# Replacements in a nanobody against an archaeal RelE/ParE toxin

The target is an archaeal RelE/ParE family toxin of a type II toxin-antitoxin system.

Target sequence: MKLKAHPLFEKDVKKLDKKDREGISVALKRLKENFIRYKPIKGIPNCFRLRIGNLRVVYIVKGDEIWILIVEKRKQVYKEMKKRLR

Starting nanobody, numbered sequentially: DVQLVESGGGLVQPGGSLRLSCAASGFTFSRYNMGWFRQAPGKEREFIGAIGRDVGFEWYAYSEKGRFTISRDNSKNTLYLQMNSLRPEDTAVYYCAALPDLTTDPSDVDYWGQGTLVTVSS

Predicted starting complex, target first:
């Protein structure tokens, strides 16, 4: 199983402080090690949300790849998610 | 002593390719995220991309738009940058960097290389 970053991952990570970046590292490790599907997002197939404290990590599963679509502090994620899917 | 030594820079025509290498010593290479930055004359050092220590997770500056690929070989303590479709604006000194986390900020870098010059010109 392989983790991939959406091209806008850099932009998301730039907004975060060190503590939040550590949280993202934890999330990536969990996804790689456990190959688990957290909370599904209604209306978008194979799209899931993982929560680490204030952070939300939205990802999509495509075959044996997991794509990290958005990393953001709560509440504004839905509109950006639709944009990044297309 | 910590050393990061870049190589593979040089003169290349627009549209060409180069592969940069970074040989690391003096620290536990496998414990670091490793990244590439560059600095063009008169500009600030900018993030190009990086690759994770644990899972090989890669993340890139949006501006390079998939032309660059980062890889690492922990058995050789070596970081690589494959650059394709090179353009004159890619002319810069390219720096290898040891990153403590998922940062993209030059001020967070723990160790820097000396740099290798890439010139893209007709």
């Amino acid at each position: 199983m392989k983790l991939k970053a959406h091209p806008l991952f850099e932009k998301d990570v730039k907004k975060l402080d060190k503590k939040d970046r550590e949280g993202i590292s934890v999330a990536l490790k969990r996804l790689k090690e456990n190959f688990i599907r957290y909370k599904p997002i209604k209306g978008i197939p194979n799209c899931f949300r993982l929560r680490i404290g204030n952070l939300r990590v939205v990802y999509i599963v495509k075959g044996d790849e997991i794509w990290i679509l958005i990393v953001e502090k709560r509440k504004q994620v839905y509109k950006e998610m639709k944009k990044r899917l297309r | 002593d910590v050393q990061l030594v870049e190589s593979g820079g040089g003169l290349v025509q627009p549209g060409g390719s180069l592969r940069l290498s970074c040989a690391a010593s003096g620290f536990t290479f496998s414990r670091y995220n490793m990244g590439w930055f560059r600095q063009a004359p008169g500009k600030e050092r900018e993030f190009i991309g990086a690759i994770g220590r644990d899972v090989g997770f890669e993340w890139y500056a949006y501006s390079e738009k998939g032309r660059f690929t980062i890889s690492r070989d922990n058995s050789k303590n070596t970081l690589y940058l494959q650059m394709n479709s090179l353009r004159p604006e890619d002319t810069a000194v390219y720096y290898c960097a040891a990153l403590p986390d998922l940062t993209t900020d030059p001020s967070d870098v723990d160790y820097w290389g000396q740099g290798t010059l890439v010139t893209v010109s007709s």

All structures and binding outcomes described here are computed predictions, not measurements.

## F57M, E58K and D108F

In the binder's CDR2, F57 lies against target strand residues L3, K4, A5 and I68 and helix residues F9 and L28, while E58 grazes target A5. In CDR3, D108 forms a salt bridge with target R21. Predicted affinity after F57M, E58K and D108F is sharply reduced. No reliable complex emerges, and the starting design remains the parent.

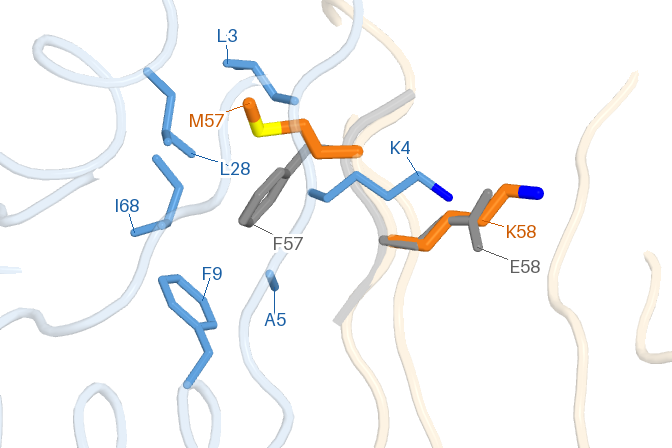
F57M and E58K overlaid on the parent's pose near target L3, A5 and F9, with old side chains gray, new ones orange and target residues blue. These views use one predicted model apiece and draw its polar contacts as dashes; only those that persist from model to model count as bonds in the text.

## F57W, T103E and D108Y

This variant enlarges binder F57 on its largely hydrophobic patch and replaces CDR3 residues T103 and D108, both in contact with target R21. With these replacements present, the binder's hold is expected to loosen greatly. Its placement becomes uncertain. Tryptophan may be too bulky for the patch, though its effect is not isolated.

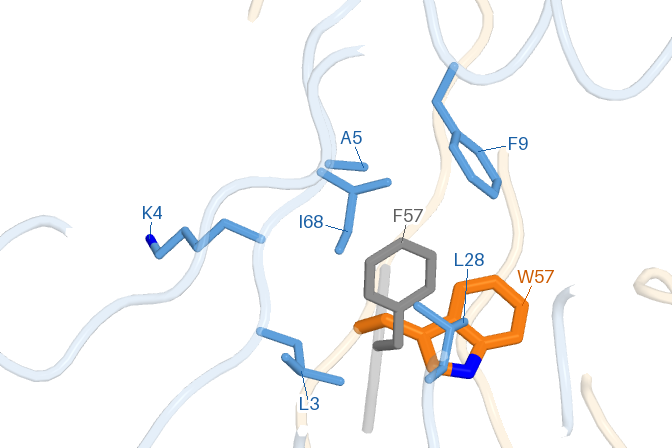
F57W overlaid on the parent's pose among target L3, F9, L28 and I68.

## D101N

Binder D101, in CDR3, forms salt bridges with target helix residues K18 and R21 and also rests against the latter. If D101N is made, predicted binding is far poorer, with no well-defined complex. Asparagine keeps roughly the size of aspartate but lacks its charge, which suggests that charge matters beside these basic residues.

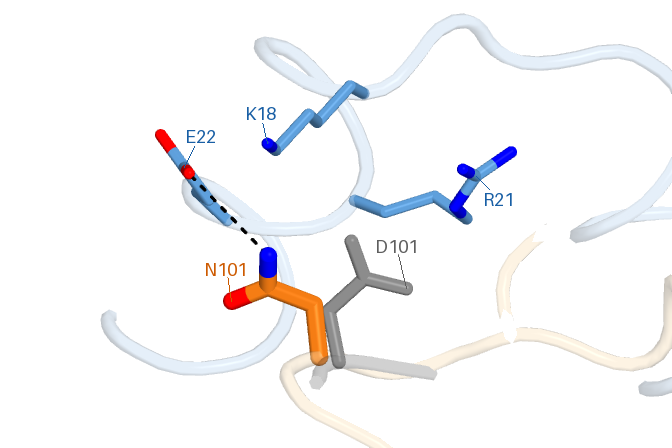
D101N beside target K18, R21 and E22.

## D101Y, T103D and D108Q

Binder D101, T103 and D108 all meet target R21. This variant removes both aspartates and introduces another at 103. The binder ends up binding far worse in the prediction, and its contacts cannot be assigned. An acid at 103 apparently does not make up for the accompanying changes.

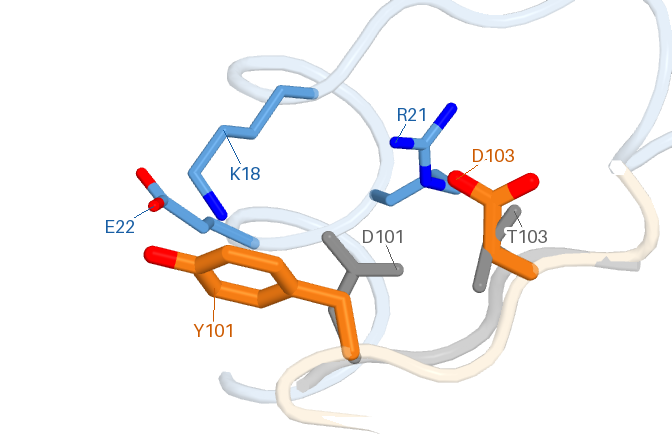
D101Y and T103D superimposed on the parent's pose near target K18, R21 and E22.

## D101I

Isoleucine replaces the binder aspartate that pairs with target K18 and R21. For this variant, computed affinity declines steeply, and no dependable binding mode is found. With both a polar and a hydrophobic neutral residue faring badly, the lost charge is the simplest explanation.

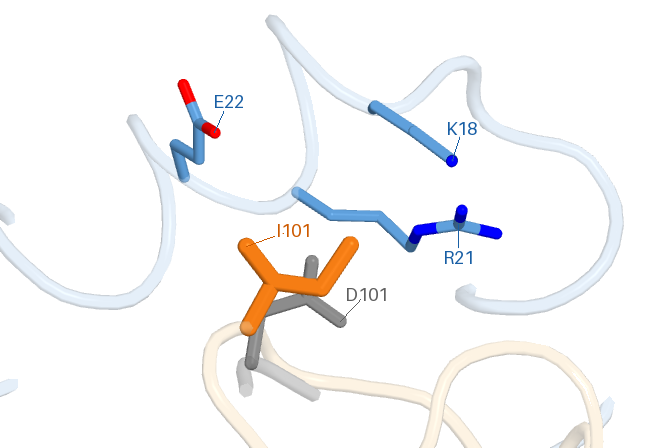
D101I with target K18, R21 and E22.

## F57V, T103W and T104P

Binder F57 covers the patch around target F9, T103 touches target R21, and its CDR3 neighbor T104 lies against target E10 and K14. Modelled affinity after the three replacements is greatly reduced, and the binder has no settled position. Valine may underfill the patch, or tryptophan and proline may distort CDR3.

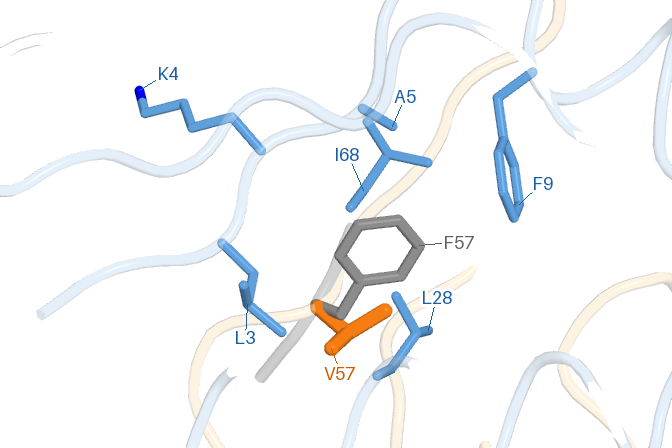
F57V placed on the parent's pose among target L3, A5, F9 and L28.

## L102A

Binder L102, in CDR3, rests on I24 in a target helix. With alanine in its place, the binder's hold is predicted to loosen severely. The complex is no longer clearly defined. A methyl group probably cannot reach the hydrophobic surface that leucine covers.

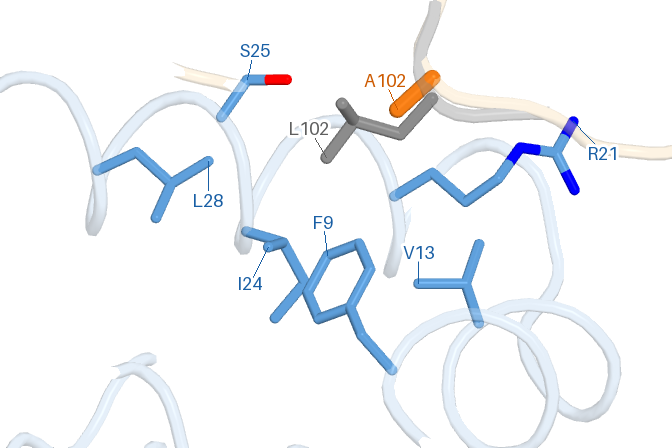
L102A overlaid on the parent's pose near target V13, I24 and L28.

## F57E, D101E and T103Y

This variant puts a charge at binder 57, which faces target F9 and L28, and enlarges binder D101 and T103 beside target R21. If these replacements are made, binding is expected to be much poorer. No trustworthy arrangement results. Burying glutamate in a hydrophobic patch is plausibly costly, so the variant says little about whether the longer acid at 101 is tolerable alone.

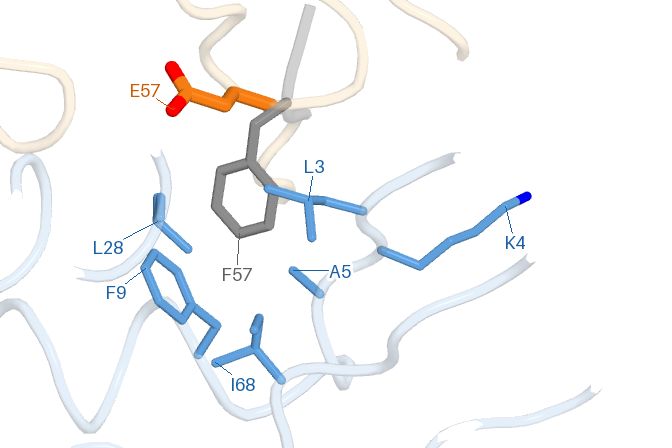
F57E superimposed on the parent's pose among target L3, F9, L28 and I68.

## V55I, W59Q and D108W

In the binder's CDR2, V55 touches target K32 and W59 lies against target F9, while binder D108 pairs with target R21. With all three replaced, the modelled binder ends up binding far worse and lacks a definite placement. Loss of the aromatic contact with target F9 is one possible cause.

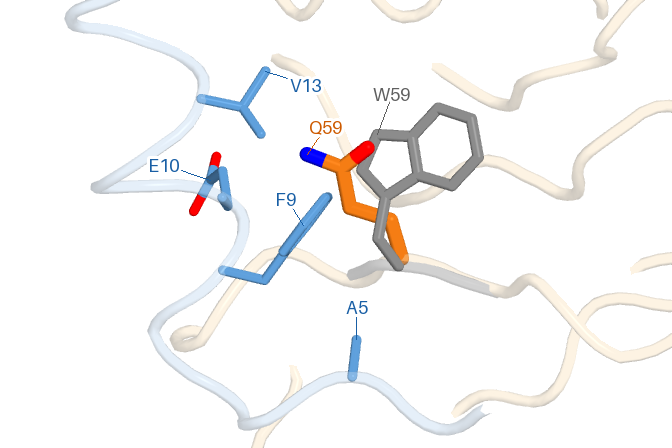
W59Q placed on the parent's pose near target A5, F9, E10 and V13.

## W59V, T103Y and T104Y

Valine replaces binder W59 beside target F9, and tyrosines replace the CDR3 threonines that touch target R21, E10 and K14. For this variant, predicted affinity declines heavily. The new contacts are unresolved, and either a gap at 59 or crowding by the tyrosines could contribute.

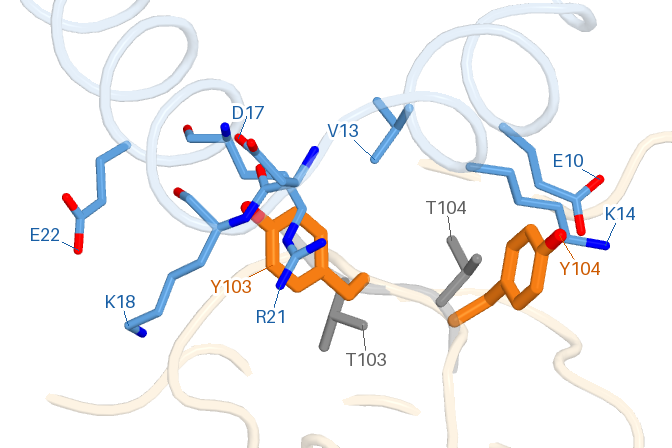
T103Y and T104Y overlaid on the parent's pose near target E10, K14 and R21.

## G56S, L102Y and D108L

Binder G56, in CDR2, has no consistent target contact, whereas L102 rests on target I24 and D108 pairs with target R21. Predicted affinity after G56S, L102Y and D108L is improved, and this variant becomes the parent.

Binder Y102 keeps the contact with target I24 and extends along the helix to S25 and L28. Binder S56 only brushes target L3, and L108 only brushes target R21. Elsewhere, binder R53 gains a hydrogen bond to target S25, while V55 loses its contact with target K32 and D101 its salt bridge to target K18.

Broader coverage by tyrosine is a plausible source of the gain, although the three replacements cannot be separated. The salt bridge from binder 108 is evidently dispensable in this setting.

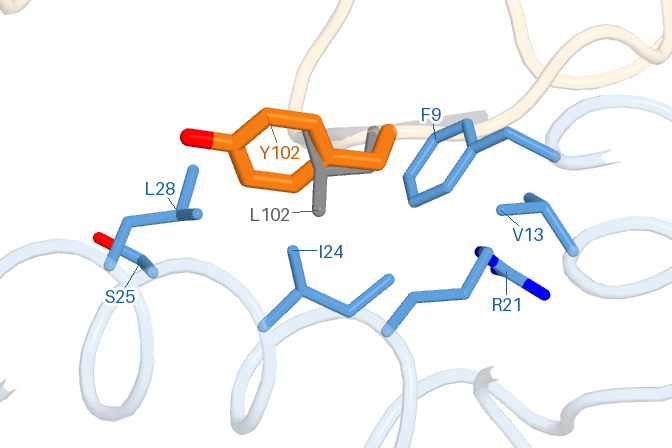
L102Y beside target I24, S25 and L28.

## F57Y

Binder F57 still sits among target L3, K4, A5, F9, L28 and I68, and tyrosine adds a hydroxyl to its ring. With F57Y present, the binder's hold is expected to loosen drastically, and no reliable complex forms in the prediction. The patch may offer the hydroxyl neither room nor a hydrogen-bond partner. This single replacement shows that the position is sensitive in its own right.

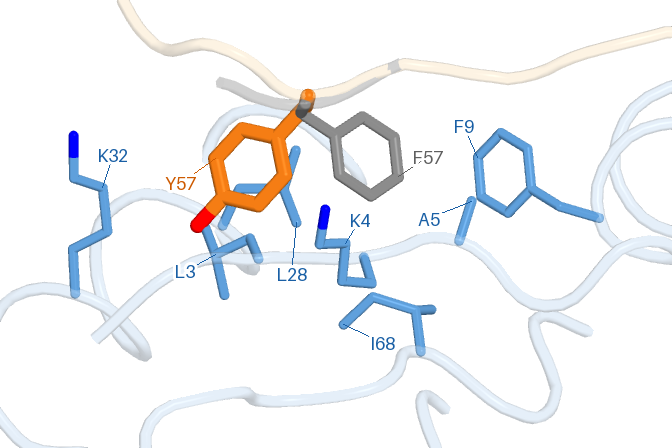
F57Y superimposed on the parent's pose among target L3, F9, L28 and I68.

## F57V, Y102W and T104H

Here binder F57 shrinks on its hydrophobic patch, Y102 grows beside target I24, S25 and L28, and T104 becomes histidine beside target E10. If all three changes are made, computed binding is far poorer. The binder's position is indeterminate. Removing the ring at 57 could account for this, leaving the effect of tryptophan at 102 unknown.

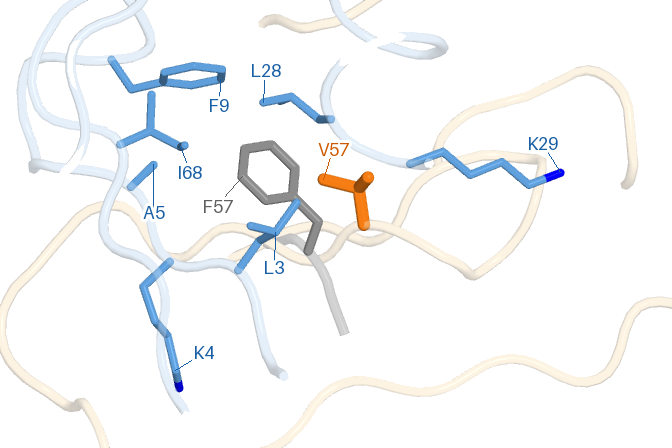
F57V with target L3, A5, F9, L28 and I68.

## D54T

Binder D54, in CDR2, makes no persistent contact with the target in the parent. As for D54T, the binder ends up binding much worse in the prediction, without a clear docking position. The parent's contacts do not explain this. Loop shape or longer-range attraction to the target's lysines may be involved.

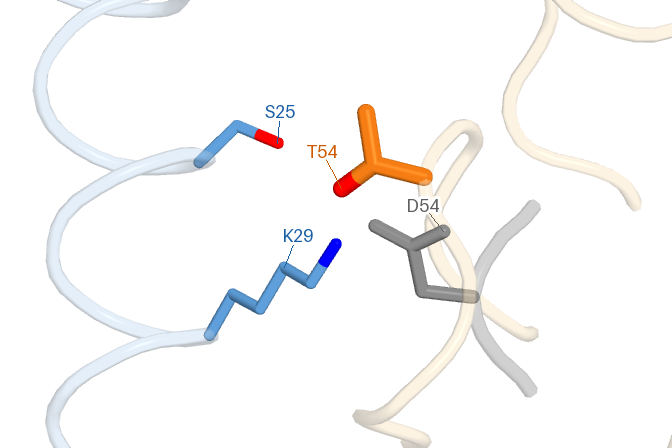
D54T near target S25 and K29.

## G52D

Binder G52, also in CDR2, likewise lacks a regular partner on the target. For the G52D variant, predicted affinity improves, and the replacement is carried into the new parent.

Binder D52 itself only skims target L28, and the larger changes occur nearby. Binder D54 now lies against target K29 and forms a salt bridge with it, V55 gains contact with target L3, and R53 gives up its hydrogen bond to target S25. The benefit therefore seems indirect: replacing a flexible glycine may settle CDR2 in a shape that presents its neighbors better.

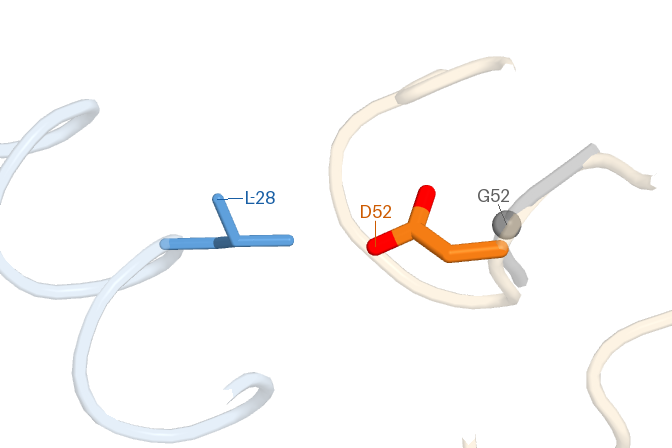
G52D beside target L28.

## Y102V

Binder Y102 spans target I24, S25 and L28, and valine is shorter and branched. Modelled affinity after Y102V is greatly reduced, so the parent keeps its tyrosine. Binder V102 touches target V13, I24 and S25 but does not reach L28, with which binder V55 also loses contact. Hydrophobic character alone seems insufficient here, and reach along the helix probably matters too.

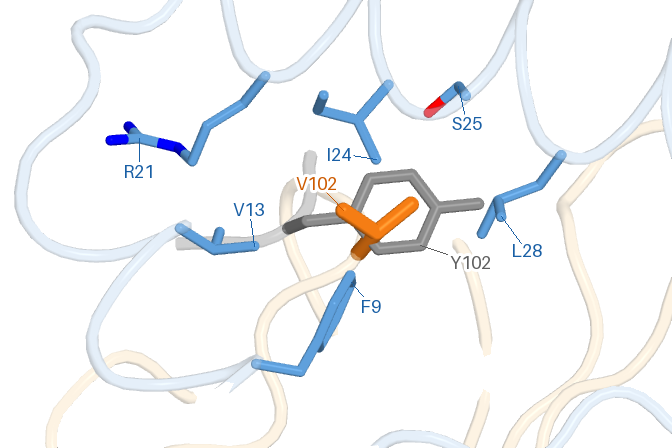
Y102V among target V13, I24, S25 and L28.

## R53Y, Y102N and T103I

Binder R53, in CDR2, now only grazes target S25, while Y102 covers target I24, S25 and L28 and T103 touches target R21. With all three replaced, the binder's hold is predicted to loosen greatly, and no convincing complex remains. A small polar residue at 102 probably covers the helix poorly, though the other replacements may contribute.

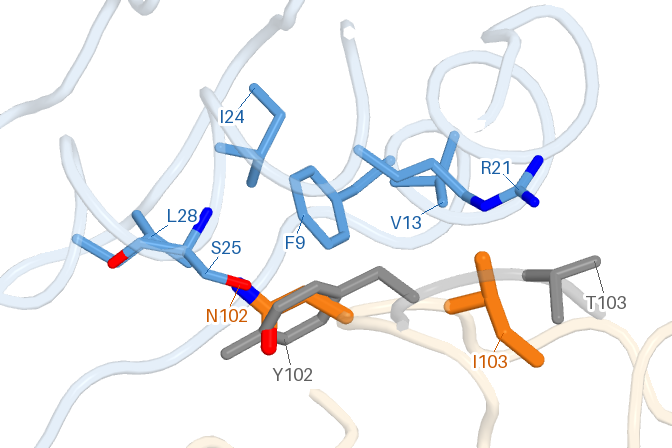
Y102N and T103I near target R21, I24, S25 and L28.

## The resulting design and the target's preferences

The best design carries G52D, G56S, L102Y and D108L. It is predicted to bind far better than the starting nanobody, and its interface is modelled with confidence.

Final sequence: DVQLVESGGGLVQPGGSLRLSCAASGFTFSRYNMGWFRQAPGKEREFIGAIDRDVSFEWYAYSEKGRFTISRDNSKNTLYLQMNSLRPEDTAVYYCAALPDYTTDPSLVDYWGQGTLVTVSS

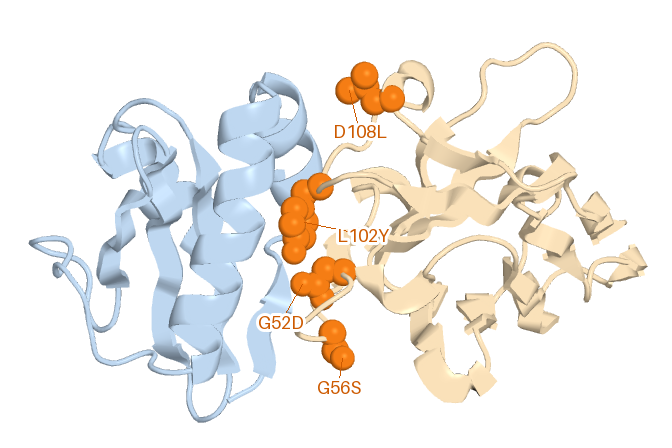
The whole final complex, with the target pale blue, the binder pale orange and the side chains of G52D, G56S, L102Y and D108L as orange spheres.

The predictions favor an aromatic core. Binder F57 covers the patch formed by target L3, K4, A5, F9, L28 and I68, where even an added hydroxyl is poorly tolerated. Binder 102 is best served by a large side chain, with tyrosine reaching across target I24, S25 and L28. Binder W59 adds contact with target F9, although it is only ever replaced alongside other residues.

Around this core, the predictions favor acids facing basic residues: binder D101 with target R21, and binder D54 with target K29. Aspartate is also preferred to glycine at binder 52, apparently through its effect on CDR2, whereas the acid at 108 can be given up.

Supporting contacts come from binder V55 on target L3, L28 and K32, T103 on target R21, and T104 on target E10. In the binder's unaltered framework, F47 meets target E10, and Y62 lies against target P7 and L8 and makes a backbone hydrogen bond to E10.

The predictions disfavor altering the ring at binder 57, shortening the side chain at 102, and removing the aspartate at 101 or 54.